Edits to a minibinder against a Trichosporon asahii Cyanovirin-N domain-containing protein

The target was the Cyanovirin-N domain-containing protein from Trichosporon asahii var. asahii.

Target sequence: MKYTLALFALTGALAAPSERRQQPNGGGSVIPSTIRLEGTNLCVHAHQFISEVVDSVNLQMCQVTVEDNDKNGAPNAPDQGWISTEQGTEQASYPGWCLGVTGNGQAAIAQCGVESDEIRSSDIVFNGQNLCMAGTRECFAVRQYDDTAGNLFLTDDTGIFANFVFPYLVK

Starting binder sequence: MKIKMKVGDHVVEVDVPDDISAEEAIDISDEMFEEFLKENPEYKEAGYKIILVDYDVKKKIFYAHVR

Folding the sequences together gives this model.
Amino acid sequence: MKYTLALFALTGALAAPSERRQQPNGGGSVIPSTIRLEGTNLCVHAHQFISEVVDSVNLQMCQVTVEDNDKNGAPNAPDQGWISTEQGTEQASYPGWCLGVTGNGQAAIAQCGVESDEIRSSDIVFNGQNLCMAGTRECFAVRQYDDTAGNLFLTDDTGIFANFVFPYLVK
Amino acid sequence: MKIKMKVGDHVVEVDVPDDISAEEAIDISDEMFEEFLKENPEYKEAGYKIILVDYDVKKKIFYAHVR
Repeated sequence: MKYTLALFALTGALAAPSERRQQPNGGGSVIPSTIRLEGTNLCVHAHQFISEVVDSVNLQMCQVTVEDNDKNGAPNAPDQGWISTEQGTEQASYPGWCLGVTGNGQAAIAQCGVESDEIRSSDIVFNGQNLCMAGTRECFAVRQYDDTAGNLFLTDDTGIFANFVFPYLVK
Repeated sequence: MKIKMKVGDHVVEVDVPDDISAEEAIDISDEMFEEFLKENPEYKEAGYKIILVDYDVKKKIFYAHVR
């Protein structure tokens, strides 16, 4: 009885599908979209090099409206445009660079498919509305200090997983 | 590893274990800032707040941004 309940619960918990990459049928191209924290005007932002911060990813105010993103994607928000691919969630302005996570759980930009001492994974994918390290039950949570910025950090506490909106856009 | 915070002209930093998590660094940044405000009440009255805690992957330093 105890083992039967545990097996049934484990099977049910492991069944959620994950969609990493969506390729259009018939030769269309996926266009970059923002990844927006649900219920906010904060978007996943690849922070370019500055004197105090290098290669980090955090939440910043969205540089395009929801309506414009749904229609045209993120061409006017180059640091906030993302594409789901076979390698993970790729930054549209830095081909070959993916959303990743450091060994201490910080969201960061990482070379797609490359392992290093600093980068725990470059393969971040959606599981439902959660943004998760592929093959794990670890997903990003958010610490939002105000309505202009926030932190992304990896956690295994399912009670605080953040929900994101990432429309699939094709031309 | 360090957590660094600049508030106006002040620079505050603490040493933390090298294996600290990002979540823990955020919590410690909040504590550092509360302690700073106790010692510098004019900044509390002026409404200074943490807005972001970032990690510099190359330098292995957390930066707590305050404005």

All structures and changes in binding described here were predicted by computation rather than measured.

The first candidate carried D54->E, in the binder's third strand, and its predicted interface was better than that of the starting design. The aspartate had formed a hydrogen bond with target N58, whereas the glutamate bonded to target S56. Binder K49 also came to rest against target D146. Glutamate has the same charge as aspartate but is one carbon longer, and the extra reach probably let it meet a better-placed partner on the target strand. This candidate became the current lead.

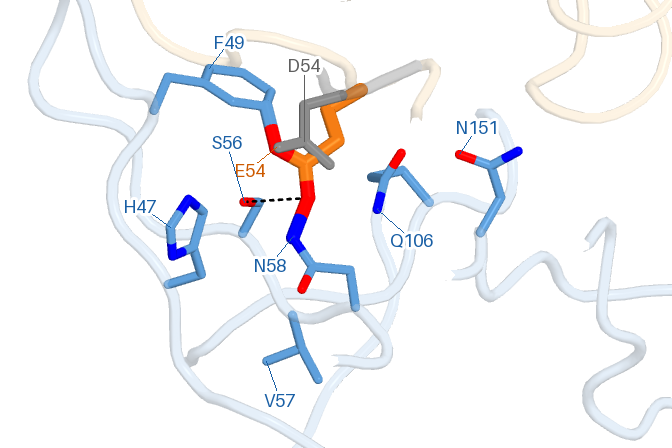
D54->E is shown with target H47, S56, N58 and Q106, with the old side chain in gray, the new one in orange and the target's residues in blue. In every panel, a dashed line is a polar contact in that particular model; the text counts only contacts that most of the models share.

K38->E, in the binder's first helix, left predicted binding about unchanged. Neither the lysine nor the glutamate kept up any contact with the target, which may be why a full reversal of charge mattered so little. A hydrogen bond from binder R67 to target T148 appeared elsewhere without evident benefit. The edit was not kept.

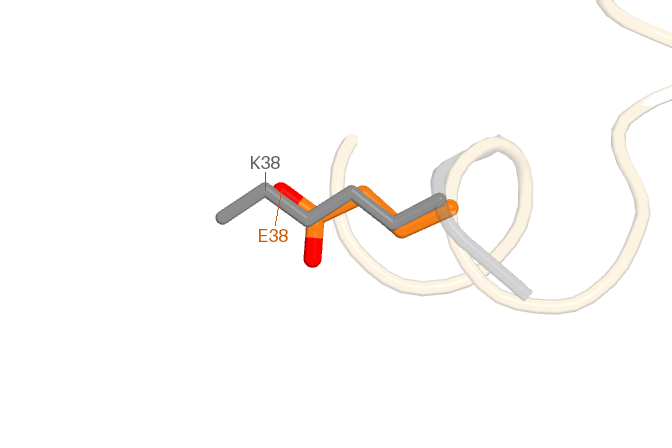
K38->E is shown with no target residue near enough to be drawn.

The A22->M candidate seemed to have higher predicted affinity than the current lead. Position 22, in the binder's first helix, made a backbone-to-backbone hydrogen bond with target N104 and lay against target G105 and Q106. Methionine preserved all of this and also reached target F153. Its long, flexible, nonpolar side chain is well suited to covering an aromatic ring, and that probably outweighed the losses elsewhere, as binder K49 left target D146 and binder Y55 stopped packing against target Q106. The current lead now carried E54 and M22.

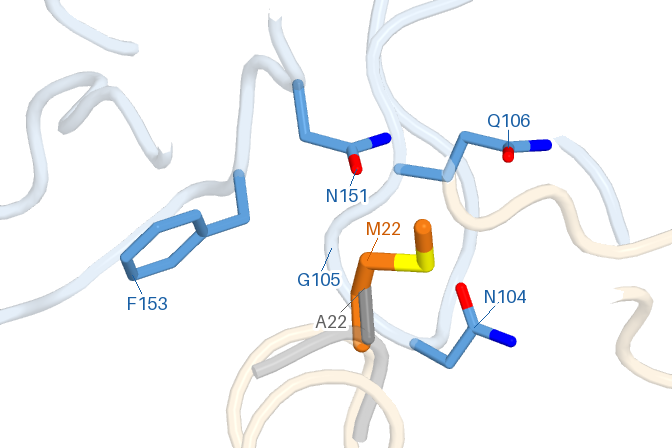
A22->M is shown with target N104, G105, Q106 and F153.

In the E23->M candidate, the binder's modelled hold on the target was essentially unchanged. This neighboring helix position lay against target F153 with either side chain, while binder D30 lost its packing against target Y145. The carbon stem of glutamate may already have supplied what the ring needed from this direction, leaving little for a more hydrophobic residue to add. E23 stayed.

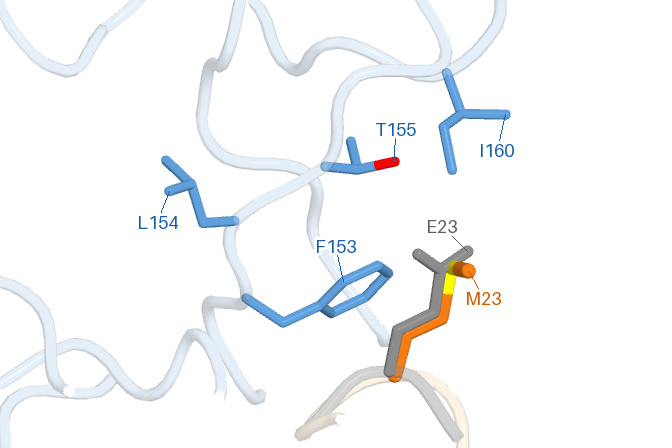
E23->M is shown with target F153, L154, T155 and I160.

With R67->K in place, at the end of the binder's fourth strand, predicted binding was about the same as for the current lead. The arginine had donated a hydrogen bond to target T148, and the shorter lysine found no lasting partner. Binder D30 again lost its packing against target Y145. The bond to T148 thus appeared to be worth little, as is common for an exposed polar contact that competes with water. The edit was dropped.

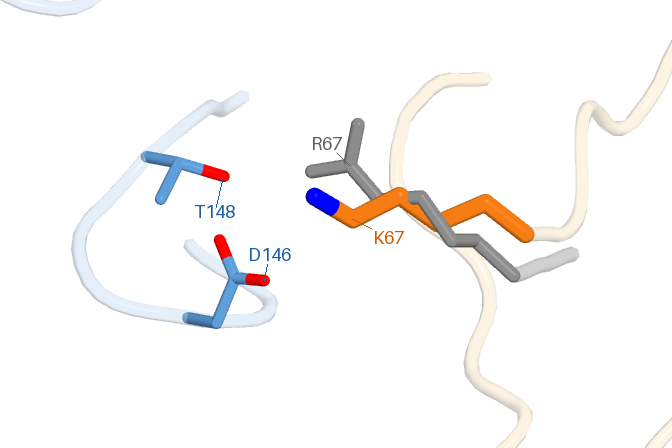
R67->K is shown with target D146 and T148.

The predicted interface for F62->Q, in the binder's fourth strand, was far worse than that of the current lead. The phenylalanine had only grazed target N104, and the glutamine made no persistent contact. Elsewhere, binder L52 came off target N151, while binder K49 gained a salt bridge to target D146 and binder V57 met target T102. These changes did not readily explain so large a drop. One possibility was that the ring supported the binder's own fold, holding helix and sheet in register in a way that a polar side chain could not. F62 was retained.

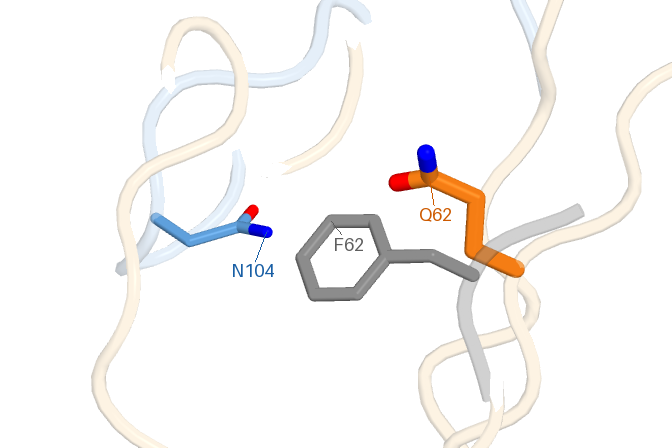
F62->Q is shown with target N104.

V53->I, in the binder's third strand, made no real difference to computed binding. The position's backbone hydrogen bond to target N151 survived, and the larger isoleucine also touched target Y145. Both residues are branched, nonpolar and comfortable in a strand, so the backbone bond, which either could supply, was probably the main contribution. The current lead kept V53.

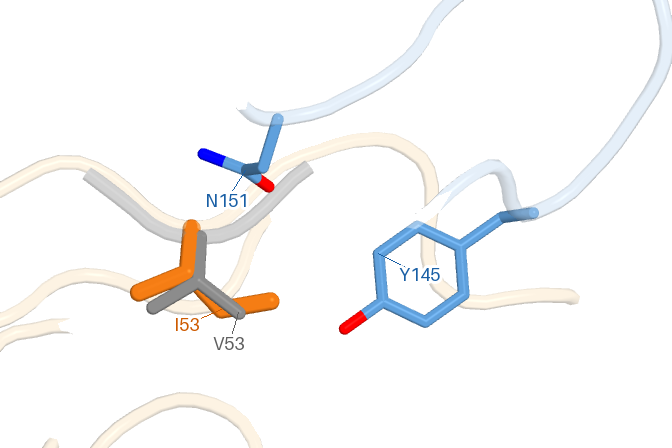
V53->I is shown with target Y145 and N151.

For R67->L, predicted affinity appeared higher than that of the current lead. Leucine gave up the terminal arginine's hydrogen bond to target T148 and made no stable contact of its own. Binder K49 regained its packing and salt bridge with target D146, while binder D30 lost its hydrogen bond and packing with target Y145 and binder L52 left target N151. Since lysine had also lost the T148 bond and brought no gain, that loss alone was not the explanation. Removing the positive charge may have helped nearby K49 settle against D146, though the contacts did not establish this. The edit joined E54 and M22 in the current lead.

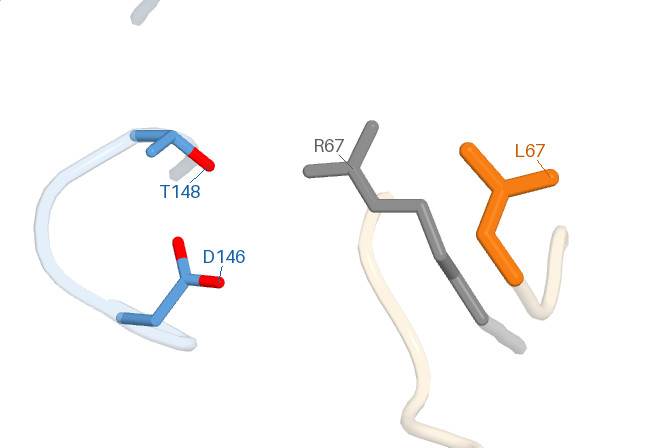
R67->L is shown with target D146 and T148.

The binder's predicted grip on the target was about the same in the E35->D candidate. This position in the binder's first helix had no sustained contact with the target before or after. Shortening an acidic side chain away from the interface presumably changed nothing the target could sense, and the edit was set aside.

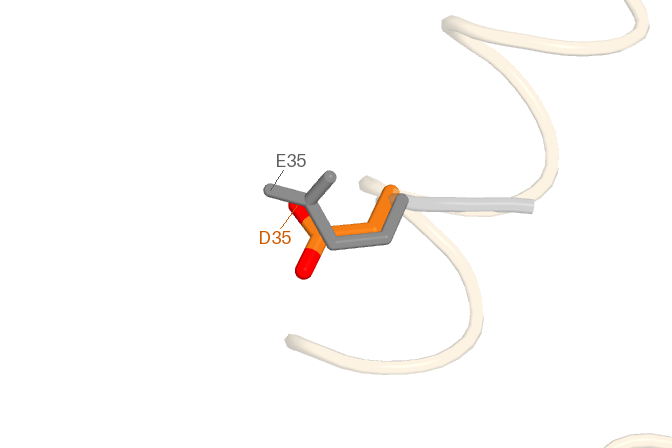
E35->D is shown with no target residue within drawing range.

With I50->Y in the binder's third strand, modelled binding was weaker than for the current lead. Isoleucine had packed against target Y145, and tyrosine did so too while adding a hydrogen bond to it. Binder D27 gained a salt bridge to target R143 and binder Y55 touched target N104, but binder K49 lost its packing against target D146. The added contacts did not translate into a gain, perhaps because the bulky ring fitted beside Y145 less well than a compact aliphatic group. I50 stayed.

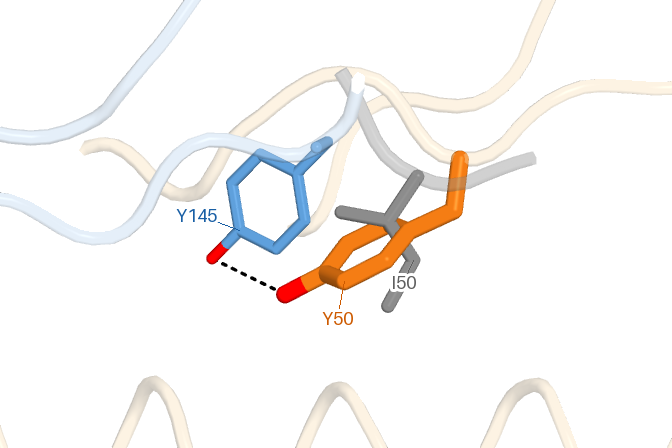
I50->Y is shown with target Y145.

E54->S gave a predicted interface far worse than the current lead's. The glutamate's hydrogen bond to target S56 disappeared, and the serine only brushed target Q106. New contacts from binder D27, Y55 and K58, to target R143, N104 and V53 respectively, did not compensate. Glutamate had outdone aspartate and now far outdid serine, which suggested that this strand position needed a hydrogen-bond acceptor with enough length to reach the target, and possibly the negative charge as well. E54 was retained.

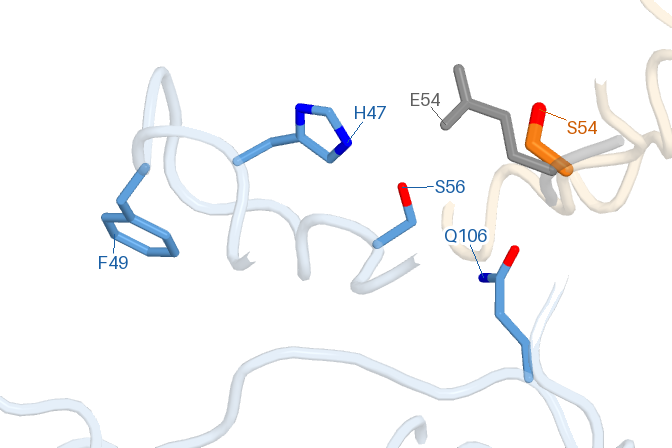
E54->S is shown with target H47, F49, S56 and Q106.

F62->Y weakened predicted binding. Where phenylalanine had made only glancing contact with target N104, the tyrosine formed a hydrogen bond to it, and binder E54 added packing against target S56. The contacts alone did not account for the decline. Keeping the ring cost less than replacing it with glutamine, but both more polar residues fell short, consistent with a partly buried site that preferred a plain hydrophobic ring. The edit was discarded.

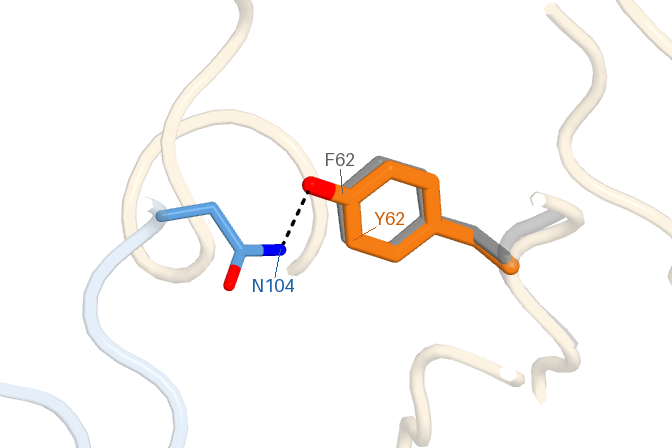
F62->Y is shown with target N104.

The L52->P candidate's computed affinity seemed lower than that of the current lead. Leucine, in the binder's third strand, had rested on target N58, and proline touched N58 along with target Y145, A149 and G150. Binder E54, Y55 and K58 also picked up packing contacts, while binder K49 lost its packing against target D146. Proline lacks a backbone NH and restricts the chain's geometry, so it may have strained the strand right beside the bond from binder V53 to target N151. L52 remained.

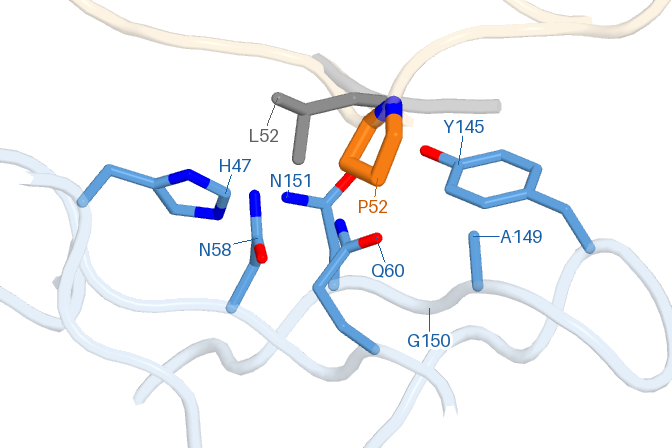
L52->P is shown with target N58, Y145, A149, G150 and N151.

In the I20->N candidate, the predicted hold on the target was little changed. This binder residue, in the loop leading into the first helix, only skimmed target N104 in either form, and binder Y55 gained some packing against that same asparagine. So marginal a contact apparently tolerated polar and nonpolar side chains alike. The edit was not carried forward.

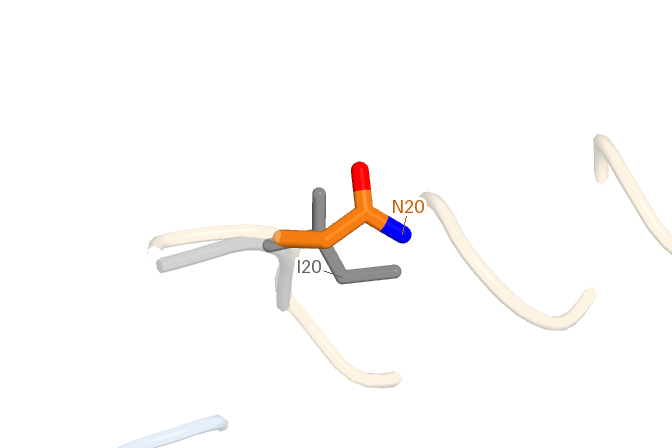
I20->N is shown with no target residue close enough to appear.

With V57->K, in the loop after the binder's third strand, expected binding was on a par with the current lead. Valine had lain against target E118, and lysine kept that contact while adding a salt bridge to target D55. A positive charge suited these acidic neighbors, but the cost of stripping water from the pair and restraining a flexible side chain may have cancelled the benefit. V57 stayed.

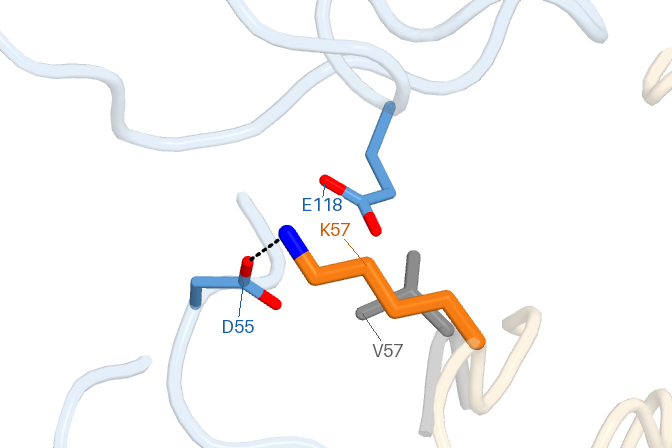
V57->K is shown with target D55 and E118.

The modelled interface for M22->G was far worse than that of the current lead. Glycine kept the backbone hydrogen bond to target N104 but lost all the packing against target G105, Q106 and F153, and the binder shifted on the target. Binder Y55 lost its backbone bond to target Q106, and binder K49 its packing against target D146. New polar contacts from binder I20, D27 and D30 did not make up for this. The methionine side chain probably anchored this end of the helix, and glycine may also have loosened the helix itself. The edit was rejected.

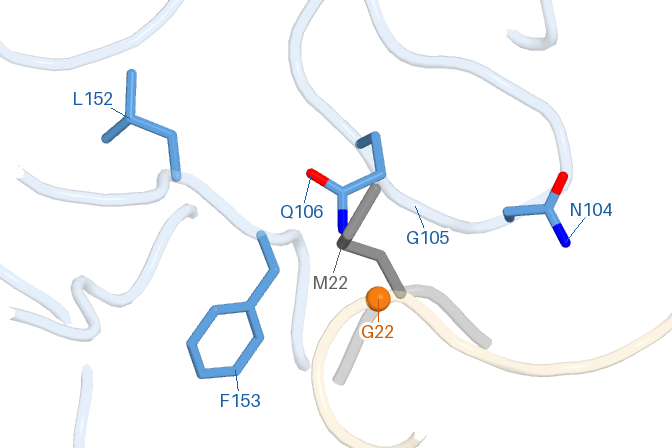
M22->G is shown with target N104, G105, Q106 and F153.

M22->Q reduced predicted binding. Glutamine, similar to methionine in length, kept the backbone bond to target N104 and still lay against target Q106 and F153. It lost the contact with target G105 but formed hydrogen bonds to both the backbone and side chain of Q106. Binder D30 and L52 also recovered their contacts with target Y145 and N151, respectively. With alanine, glycine and glutamine all behind methionine, the site appeared to reward length and nonpolar character together, and the new bonds may not have repaid the cost of burying an amide. M22 was retained.

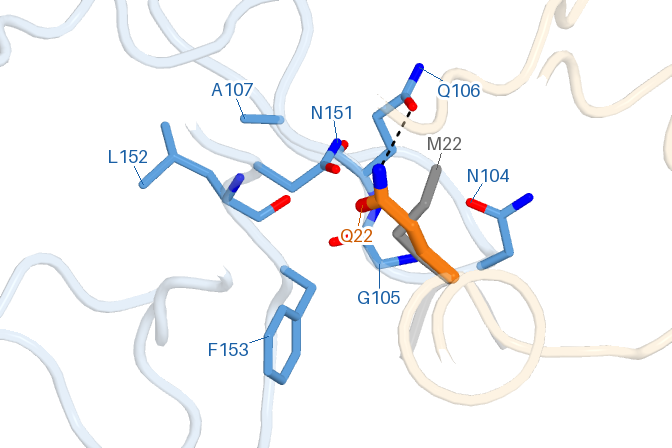
M22->Q is shown with target N104, G105, Q106 and F153.

For D56->N, in the binder's third strand, predicted affinity appeared lower than that of the current lead. Neither side chain held a contact with the target, and the only change was that binder K58 came against target V53. The contacts did not explain the result. The aspartate's charge may have helped to organize the adjoining binder loop. The edit was not kept.

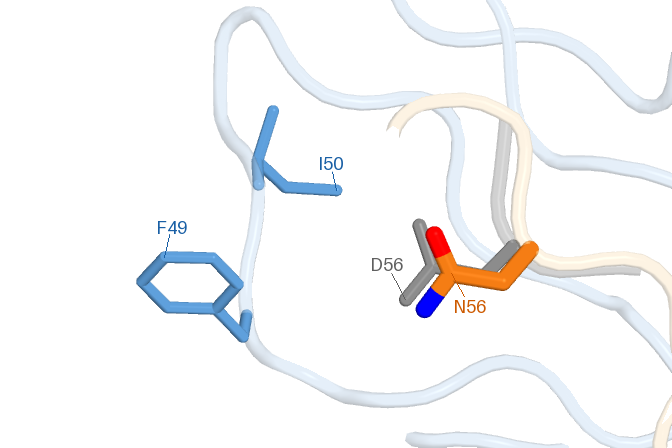
D56->N is shown with target F49 and I50.

The best design overall combined D54->E, A22->M and R67->L. Its predicted binding was far better than that of the starting design, and its interface was modelled with confidence.

Final binder sequence: MKIKMKVGDHVVEVDVPDDISMEEAIDISDEMFEEFLKENPEYKEAGYKIILVEYDVKKKIFYAHVL

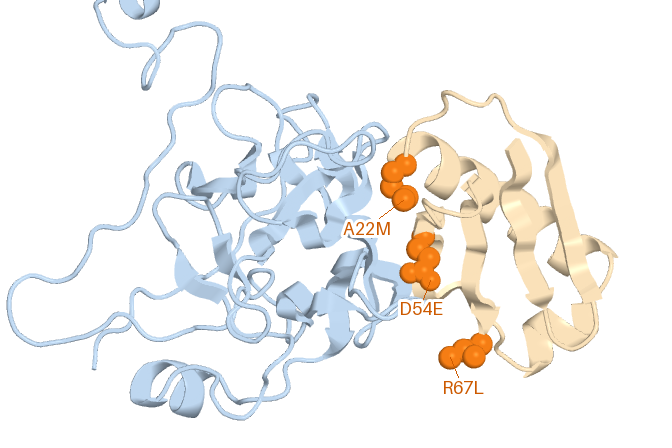
The whole final complex is shown with the target in pale blue, the binder in pale orange and the side chains that differ from the start as orange spheres.

For this target, the predictions favored a binder that presented a helix and a strand together. On the binder's helix, position 22 did best with a long nonpolar side chain covering target G105, Q106 and F153 while its backbone bonded to target N104. Binder E23 and I26 also lay against F153, and binder D30 supplied an acidic partner for target R143. On the binder's strand, the backbones of V53 and Y55 bonded to target N151 and Q106, and position 54 did best with a glutamate reaching target S56. The models preferred aliphatic residues at binder positions 50 and 52, against target Y145 and N58, and paired binder K49 with target D146. Away from close contact, they favored phenylalanine at binder position 62, aspartate at 56 and leucine over a basic residue at 67.

The predictions argued against a tiny or polar residue at binder position 22, a short one at 54, tyrosine at 50, proline at 52 and added polarity at 62. The swaps tried at binder positions 20, 23, 35, 38, 53 and 57 made little difference. An extra hydrogen bond or salt bridge was not enough by itself to improve predicted binding, and a residue with almost no target contact was not necessarily free to change.